The target is choline-phosphate cytidylyltransferase from Pentapetalae.

Target sequence: MTTEVREQAQQDPPTDRPVRVYADGIYDLFHYGHARSLEQAKKLFPNTYLLVGCCNDELTHQFKGKTVMTDKERYESLRHCKWVDEVIPDAPWVVTAEFLDKHQIDYVAHDALPYADASGASNDVYDFVSALLISFYRS

Starting minibinder sequence: GPIFILPRGFKNAKEATIALIALQMRYMTSKEELIILAKAMRESAEKRNEPDRKEVVELLDRSIEALEKSDGSIEEAKKLLMDILTN

Predicted structure:
């Protein structure tokens, strides 16, 4: 059984409008694995509006390296994915509270691995983040 | 596999900053990325005009300066950043 991390004292999702969920990535060579990940995000709530950010070529090349597809091709691939309600081109490399407010994003979806403290350092950071995360597992 | 979500509804600017840094620094592999992250959070905190805005901006300024002077591993830099923000 997959462990779910319970959300502490947090705002309930809206019930009178679609829940706005944000995911981001590079999405180079778009394939079924990308689509399945986006399906999981779209299905987090019964009524989800899934916004997907995709970084442009300049930022991607700066931080990750070359891609096979141009950013416009990557944006267009996402637009043809049935789970994606809106593509945000030129997505920022880092998500800020200002960005979340601008797009009225209720939740950020992330395929994040649990942090293991391999260095032997304190787990304070992991414990704080874990208390804020909601873990979903889908079969 | 599992999906983790981070609710936007933060109680104050400090909580928002710590949560967003902690989530995103997991995937960062260089000090330069951490500095970019801290600077973006500082800009966002300054614009949001929350009651604790000044405290958060000051903590992030200290963090950026400390990161710029640091010469350790990326993991040591991540710990330095979070130590300043949580103390």
């Amino acid at each position: 059984m997959t462990t779910e991390v319970r959300e502490q004292a947090q705002q309930d999702p809206p019930t009178d409008r679609p829940v706005r969920v944000y995911a981001d990535g590079i999405y180079d060579l778009f394939h079924y694995g990308h689509a399945r990940s986006l399906e999981q995000a779209k299905k987090l709530f019964p009524n989800t509006y899934l916004l997907v950010g995709c970084c442009n070529d300049e930022l991607t090349h700066q931080f990750k390296g070359k891609t096979v597809m141009t950013d416009k091709e990557r944006y267009e691939s996402l637009r043809h994915c049935k789970w994606v309600d809106e593509v945000i081109p030129d997505a920022p490399w880092v998500v800020t509270a200002e960005f979340l407010d601008k797009h009225q994003i209720d939740y950020v979806a992330h395929d994040a691995l649990p942090y293991a403290d391999a260095s032997g350092a304190s787990n304070d950071v992991y414990d704080f983040v874990s208390a804020l995360l909601i873990s979903f597992y889908r079969s | 596999g599992p999906i983790f979500i981070l609710p936007r509804g933060f109680k104050n600017a400090k909580e928002a900053t710590i949560a967003l840094i902690a989530l995103q620094m997991r995937y960062m592999t260089s000090k330069e990325e951490l500095i970019i992250l801290a600077k973006a959070m500082r800009e966002s905190a300054e614009k949001r005009n929350e009651p604790d805005r000044k405290e958060v901006v000051e903590l992030l300024d200290r963090s950026i300066e400390a990161l710029e002077k640091s010469d350790g591993s990326i993991e040591e830099a991540k710990k330095l950043l979070m130590d300043i923000l949580t103390n």

Every structure here, and every gain or loss in binding, is computed rather than measured.

Scoring of the binder mutation R26H against the target places its predicted binding above that of the starting design. The arginine, in helix 1, only grazes target residues L113, P114, Y126 and L133, whereas the histidine settles against the target's V125. A compact ring may suit this largely nonpolar patch better than a long, charged chain. Although binder I3 loses contact with target L44, the variant becomes the reference, the best design so far and the basis for further mutations.

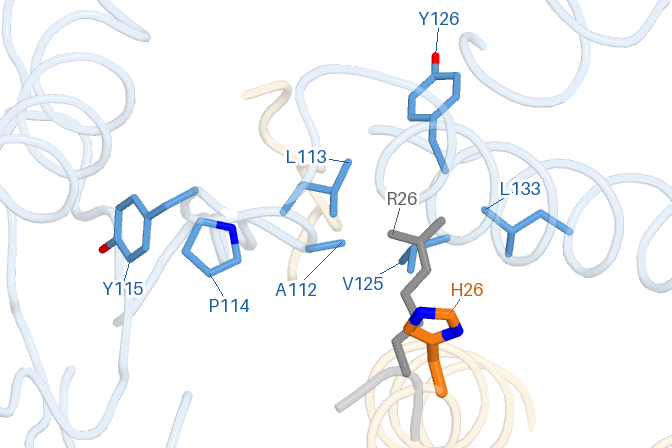
R26H beside target L113, V125 and Y126, with the old side chain in gray, the new one in orange and target residues in blue. Each close-up shows one of several predicted models, with close polar atoms joined by dashes; some don't hold up in repeat predictions, and the text doesn't count them.

The predicted affinity conferred by G9T with R48Y trails that of the reference. In a binder loop, T9 trades a backbone hydrogen bond to target Q11 for simple contact. In helix 2, Y48 still meets target A97 but replaces the salt bridge to target D101 with a hydrogen bond, and the binder shifts position. Either exchange could be costly, and neither is kept.

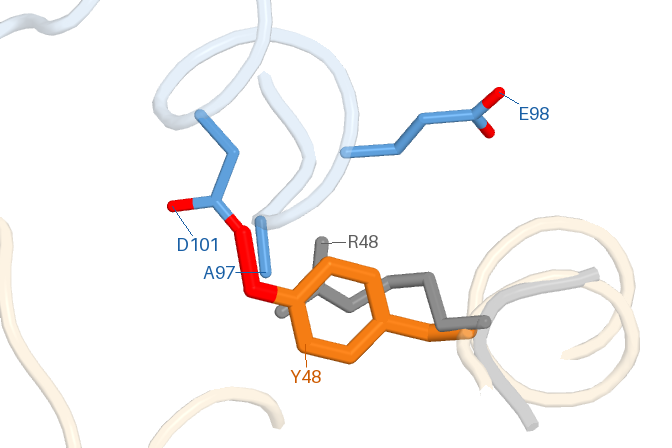
R48Y near target A97, E98 and D101, with the old binder laid onto the new pose.

It seems from the model that the L23F variant binds about as strongly as the reference. The leucine in helix 1 rests against target H110, and the larger phenylalanine reaches target V108 as well, while binder P2 gains contact with target A112. There is room for a ring here, but it brings no clear benefit alone, so L23 stays.

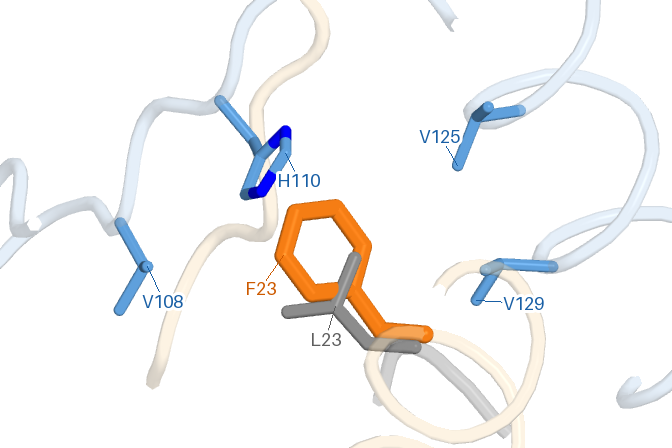
L23F beside target V108 and H110.

Introducing L23I and E33R into the binder sharply lowers its predicted affinity, and both are discarded. I23 still touches target H110. In helix 2, R33 remains against target F63 and bonds to its backbone, but the glutamate's hydrogen bond to target W93 is gone. Binder R8 also lets go of target L100 and I105. Arginine cannot accept a hydrogen bond from tryptophan, which may contribute, though this step does not separate the two mutations.

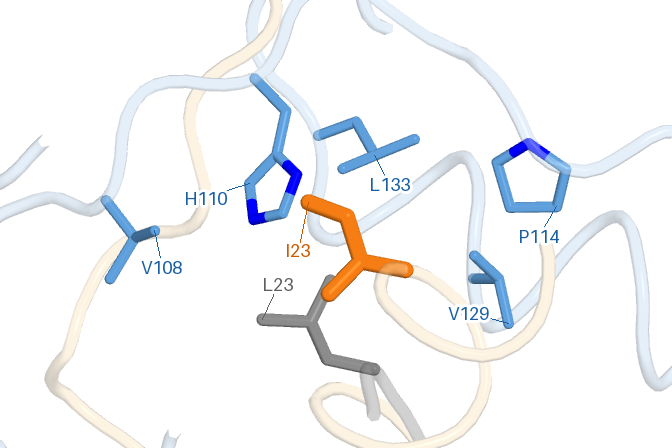
L23I among target V108, H110, V129 and L133.

The affinity of the variant carrying E33D, S44H and K47Y is estimated to be far lower than that of the reference, which stands. Before mutation, these helix 2 residues all make polar contacts: E33 bonds to target W93, S44 bonds to the backbone of target E98, and K47 pairs with that glutamate's charge. The variant cannot be placed reliably on the target, so disruption of these links is only a plausible explanation.

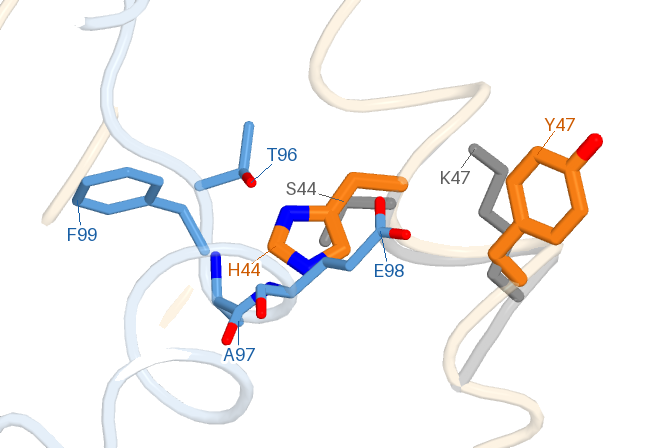
S44H and K47Y near target T96 and E98, with the variant laid onto the earlier design's pose.

Scoring of F4M, L23F and E58A together places the variant above the reference in predicted binding. In strand 1, M4 preserves the backbone pairing with target H110 and the contact with target A112, but gives up the phenylalanine's packing against target H110, V125 and Y126. F23 again spans target V108 and H110, and position 58, in helix 3, has no lasting contact either way. Since L23F alone was neutral, one possibility is that a flexible side chain at position 4 complements the ring at 23. All three mutations enter the reference.

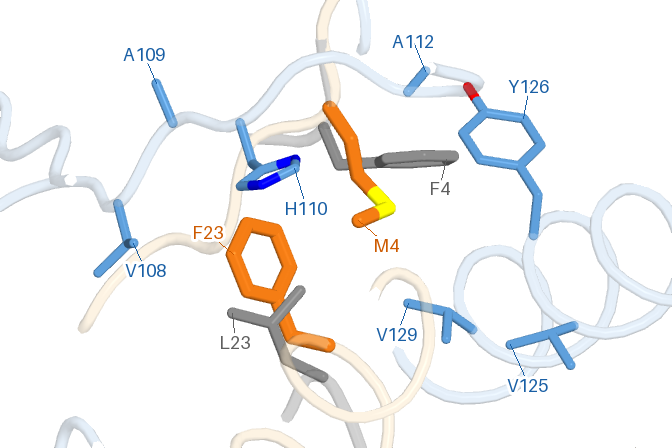
F4M and L23F around target V108, H110, A112 and Y126.

The computed affinity conferred by P2Q roughly equals that of the reference. This loop position keeps its backbone hydrogen bond to target A112, an interaction that needs no particular side chain. The proline's packing there disappears, as does the bond from binder G1 to target Q40, while binder Q24 gains contact with target V94. P2 is retained.

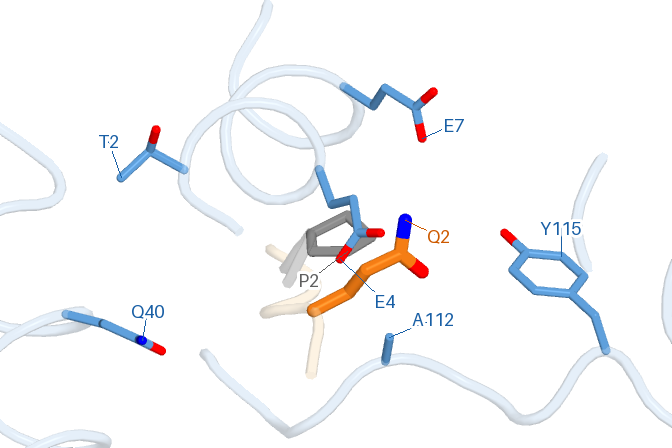
P2Q near target Q40, A112 and Y115.

It seems that the variant with P7T, E33Q and M41T binds far less strongly than the reference in the model, and it is set aside. In the reference, P7 of strand 1 lies against target Y107, while E33 and M41 of helix 2 engage target W93 and T96. No dependable arrangement emerges for the new complex, so the loss cannot be traced to one contact. As in the earlier large losses, E33 changes, but always in company.

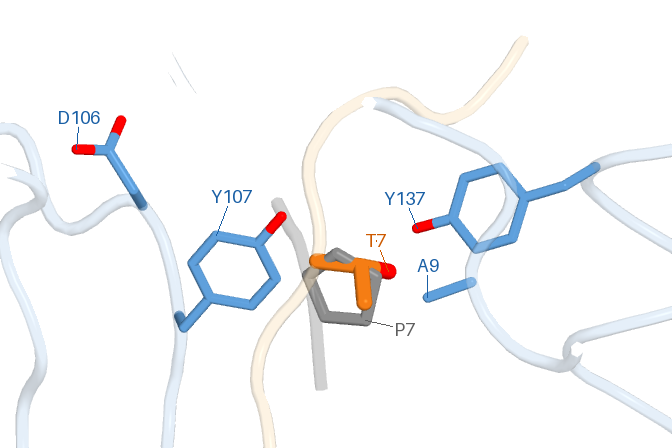
P7T near target D106 and Y107, with the variant superimposed on the earlier design's pose.

Introducing E15G into the binder leaves its predicted affinity about where it was. The glutamate in helix 1 has no persistent partner, and the glycine merely brushes target E4. With little made or broken at the interface, the reference keeps E15.

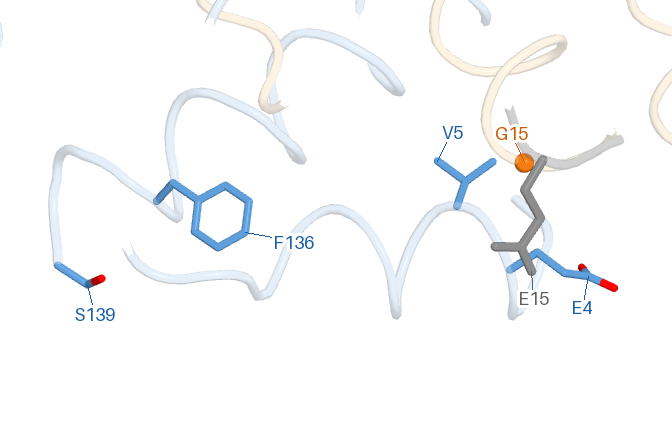
E15G near target E4 and F136.

The affinity of the variant combining M4F, H26R and M41N is estimated to be close to that of the reference. F4 touches target L133 but loses the backbone pairing with target H110. R26 leaves target V125 and Y126, and N41 only skims target T96, where the methionine had rested. The thinner contacts do not explain the even outcome, which cautions against treating M4 or H26 as indispensable. The reference is unchanged.

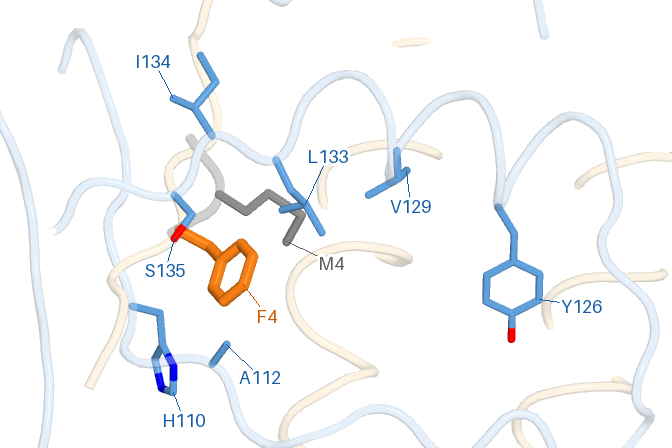
M4F among target H110, A112 and L133.

Scoring of L20I, M25Q and L37I puts predicted binding far below that of the reference, and none is adopted. In helix 1, L20 spans target T96, A97 and L100, whereas I20 reaches only A97. Nearby Q25 scarcely meets target V125, and I37 in helix 2 maintains the contact with target V94. Isoleucine branches closer to the backbone than leucine, so a poorer fit at position 20 is a reasonable suspect, although that mutation is not tested alone.

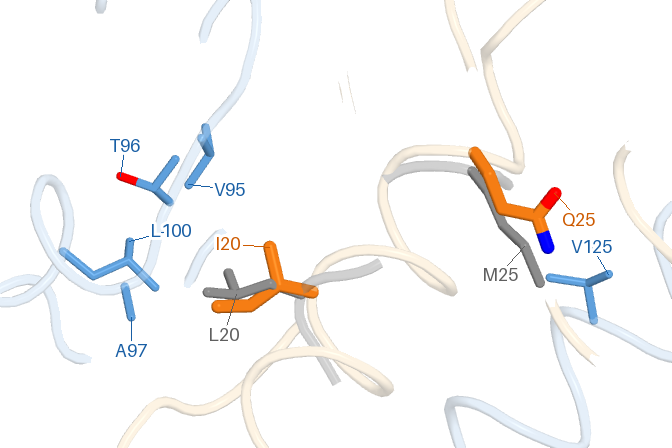
L20I and M25Q with target T96, A97, L100 and V125.

The modelled affinity conferred by M4Y trails that of the reference. The tyrosine makes only glancing contact with target V108, A109 and H110. The binder shifts, losing the backbone bonds from position 4 to target H110 and from P2 to target A112. Phenylalanine was tolerated here in other designs, so the added hydroxyl may be harder to accommodate than the ring itself. M4 stays.

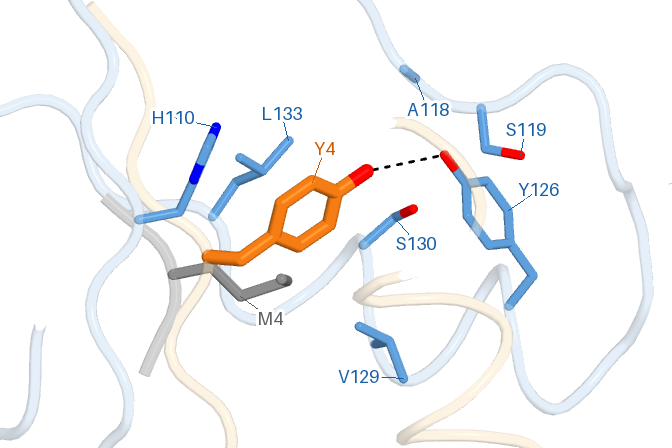
M4Y near target H110, Y126, V129 and L133.

The A40V variant seems, by prediction, to bind about as strongly as the reference. Both alanine and valine at this helix 2 position touch target V94, and the extra bulk finds no further partner. The mutation is not carried forward.

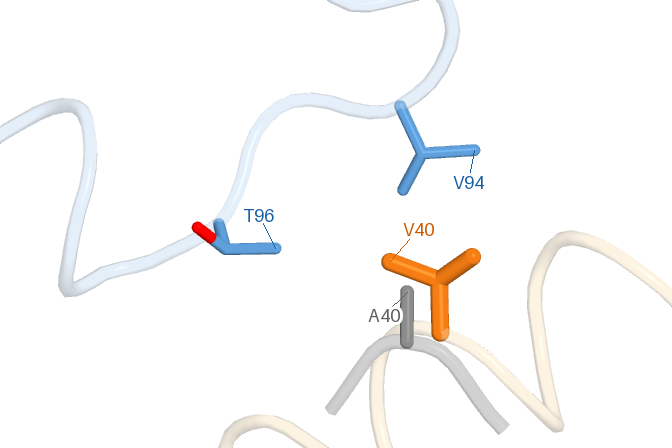
A40V beside target V94 and T96.

Introducing R8N into the binder raises its predicted affinity. In the loop after strand 1, asparagine preserves the hydrogen bonds to the backbone of target I105 and D106 and still lies against target L100 and D106. It gives up the salt bridge to target D101 and the packing against target I105. The contacts alone do not account for the gain, though a shorter side chain may hold the same bonds while sacrificing less freedom of motion. N8 joins the reference.

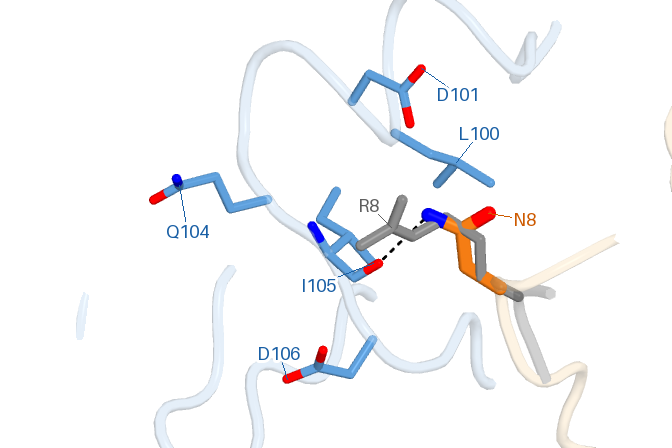
R8N with target L100, D101, I105 and D106.

The L6W variant's affinity is estimated to be far lower than that of the reference. The backbone at this strand 1 position still pairs with target V108, but the side chain leaves target L133 for V108 and V129, and binder M4 loses its contact with target A112. The indole is probably too bulky for the space that leucine fills, and L6 is retained.

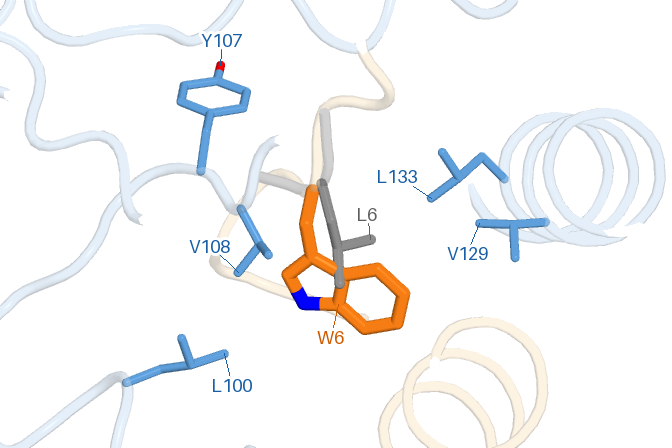
L6W among target V108, V129 and L133.

Scoring of E75V places it level with the reference in predicted binding. The glutamate in helix 4 has no stable contact, while the valine touches target S122. A nonpolar group meeting a small polar residue apparently adds little, and E75 remains.

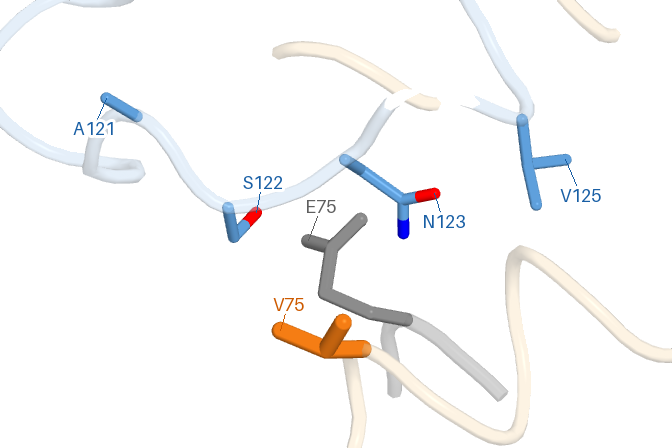
E75V near target S122 and V125.

The expected affinity conferred by A40I with M82I about matches that of the reference. I40 still meets target V94, and I82 in helix 4 takes over the methionine's contact with target F128. Binder Y27 gains hydrogen bonds to target H110 and the backbone of target D111, without evident benefit. Both sites appear to accept other nonpolar shapes, but neither mutation is kept.

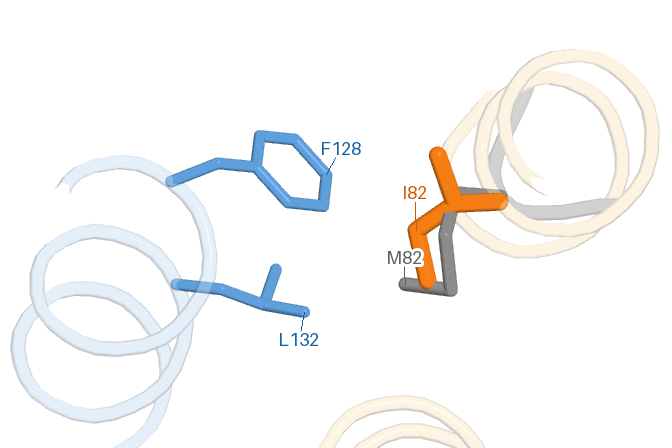
M82I beside target F128 and L132.

It seems from the calculation that the G1A variant binds about as well as the reference. The binder's first residue bonds to target Q40 through its backbone, which alanine does as readily as glycine. Elsewhere, binder Y27 gains a bond to target H110 and binder A22 loses touch with target V129. G1 stays.

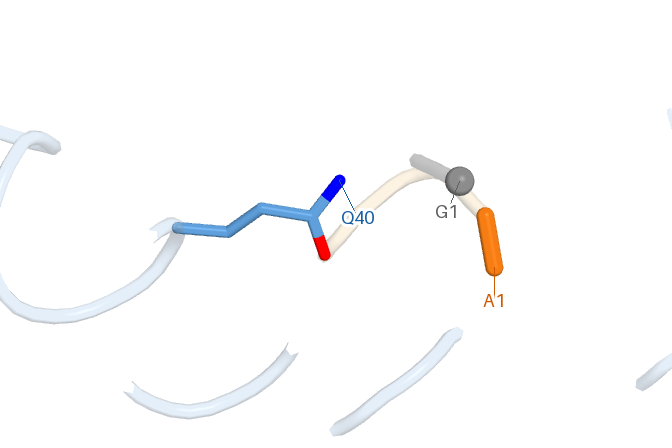
G1A beside target Q40.

Introducing I36Y and S44D into helix 2 raises the binder's predicted affinity, and both are adopted. Where isoleucine touched only target F63, Y36 spreads across target F63, W93 and V94. D44 stays against target T96 and bonds to the backbone of target E98, although it brings a negative charge close to that glutamate. Binder Q24, T29 and E32 also gain contacts with target V94, K64 and F63, respectively. Broader coverage of the aromatic patch may outweigh the repulsion, but the credit cannot be divided between the mutations.

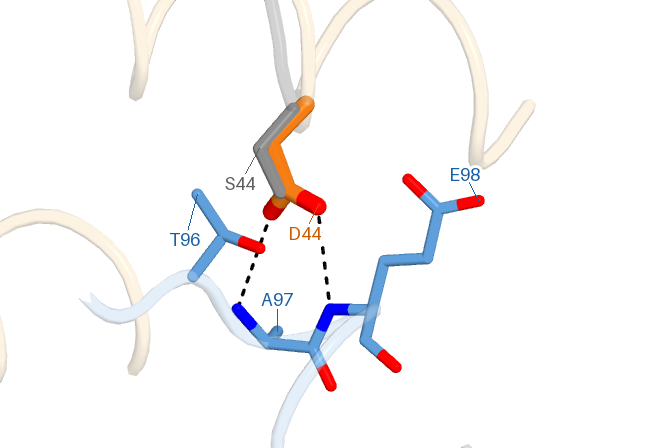
S44D beside target T96, A97 and E98.

This variant is the best design overall, with predicted binding far above that of the start. It carries F4M, R8N, L23F, R26H, I36Y, S44D and E58A, and its interface is modelled with confidence.

Final sequence: GPIMILPNGFKNAKEATIALIAFQMHYMTSKEELIYLAKAMREDAEKRNEPDRKEVVALLDRSIEALEKSDGSIEEAKKLLMDILTN

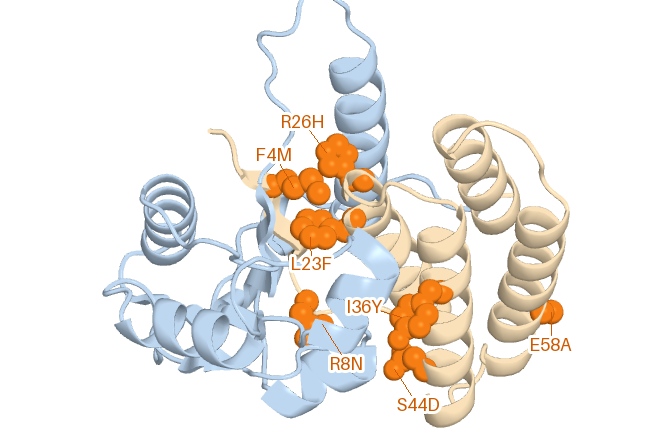
The whole final complex, with the target in pale blue, the binder in pale orange and the side chains that differ from the start as orange spheres.

Against this target, the predictions favor a binder strand and flanking loops whose backbone pairs with target A112, H110, V108 and D106 through positions 2, 4, 6 and 8. Side chains of moderate size suit this stretch: methionine at 4, with phenylalanine tolerated, leucine at 6 against target L133, and asparagine in preference to arginine at 8. In helix 1, the favored design has leucine at 20 across target T96, A97 and L100, phenylalanine or leucine at 23 against target H110, and histidine at 26 against target V125, though the histidine's advantage may depend on its neighbors.

Helix 2 is favored when it covers target F63, W93 and V94 with an aromatic residue at 36, keeps a glutamate at 33 for target W93 and K64, and meets target E98 with a small polar residue at 44 and a lysine at 47. These preferences, like that for L20, rest on combined mutations. Binder positions 1, 2, 15, 40, 75 and 82 tolerate the substitutions tried but gain nothing clear from them. The predictions argue most directly against tyrosine at 4 and tryptophan at 6, and more tentatively against isoleucine at 20 or any of the replacements tried for E33.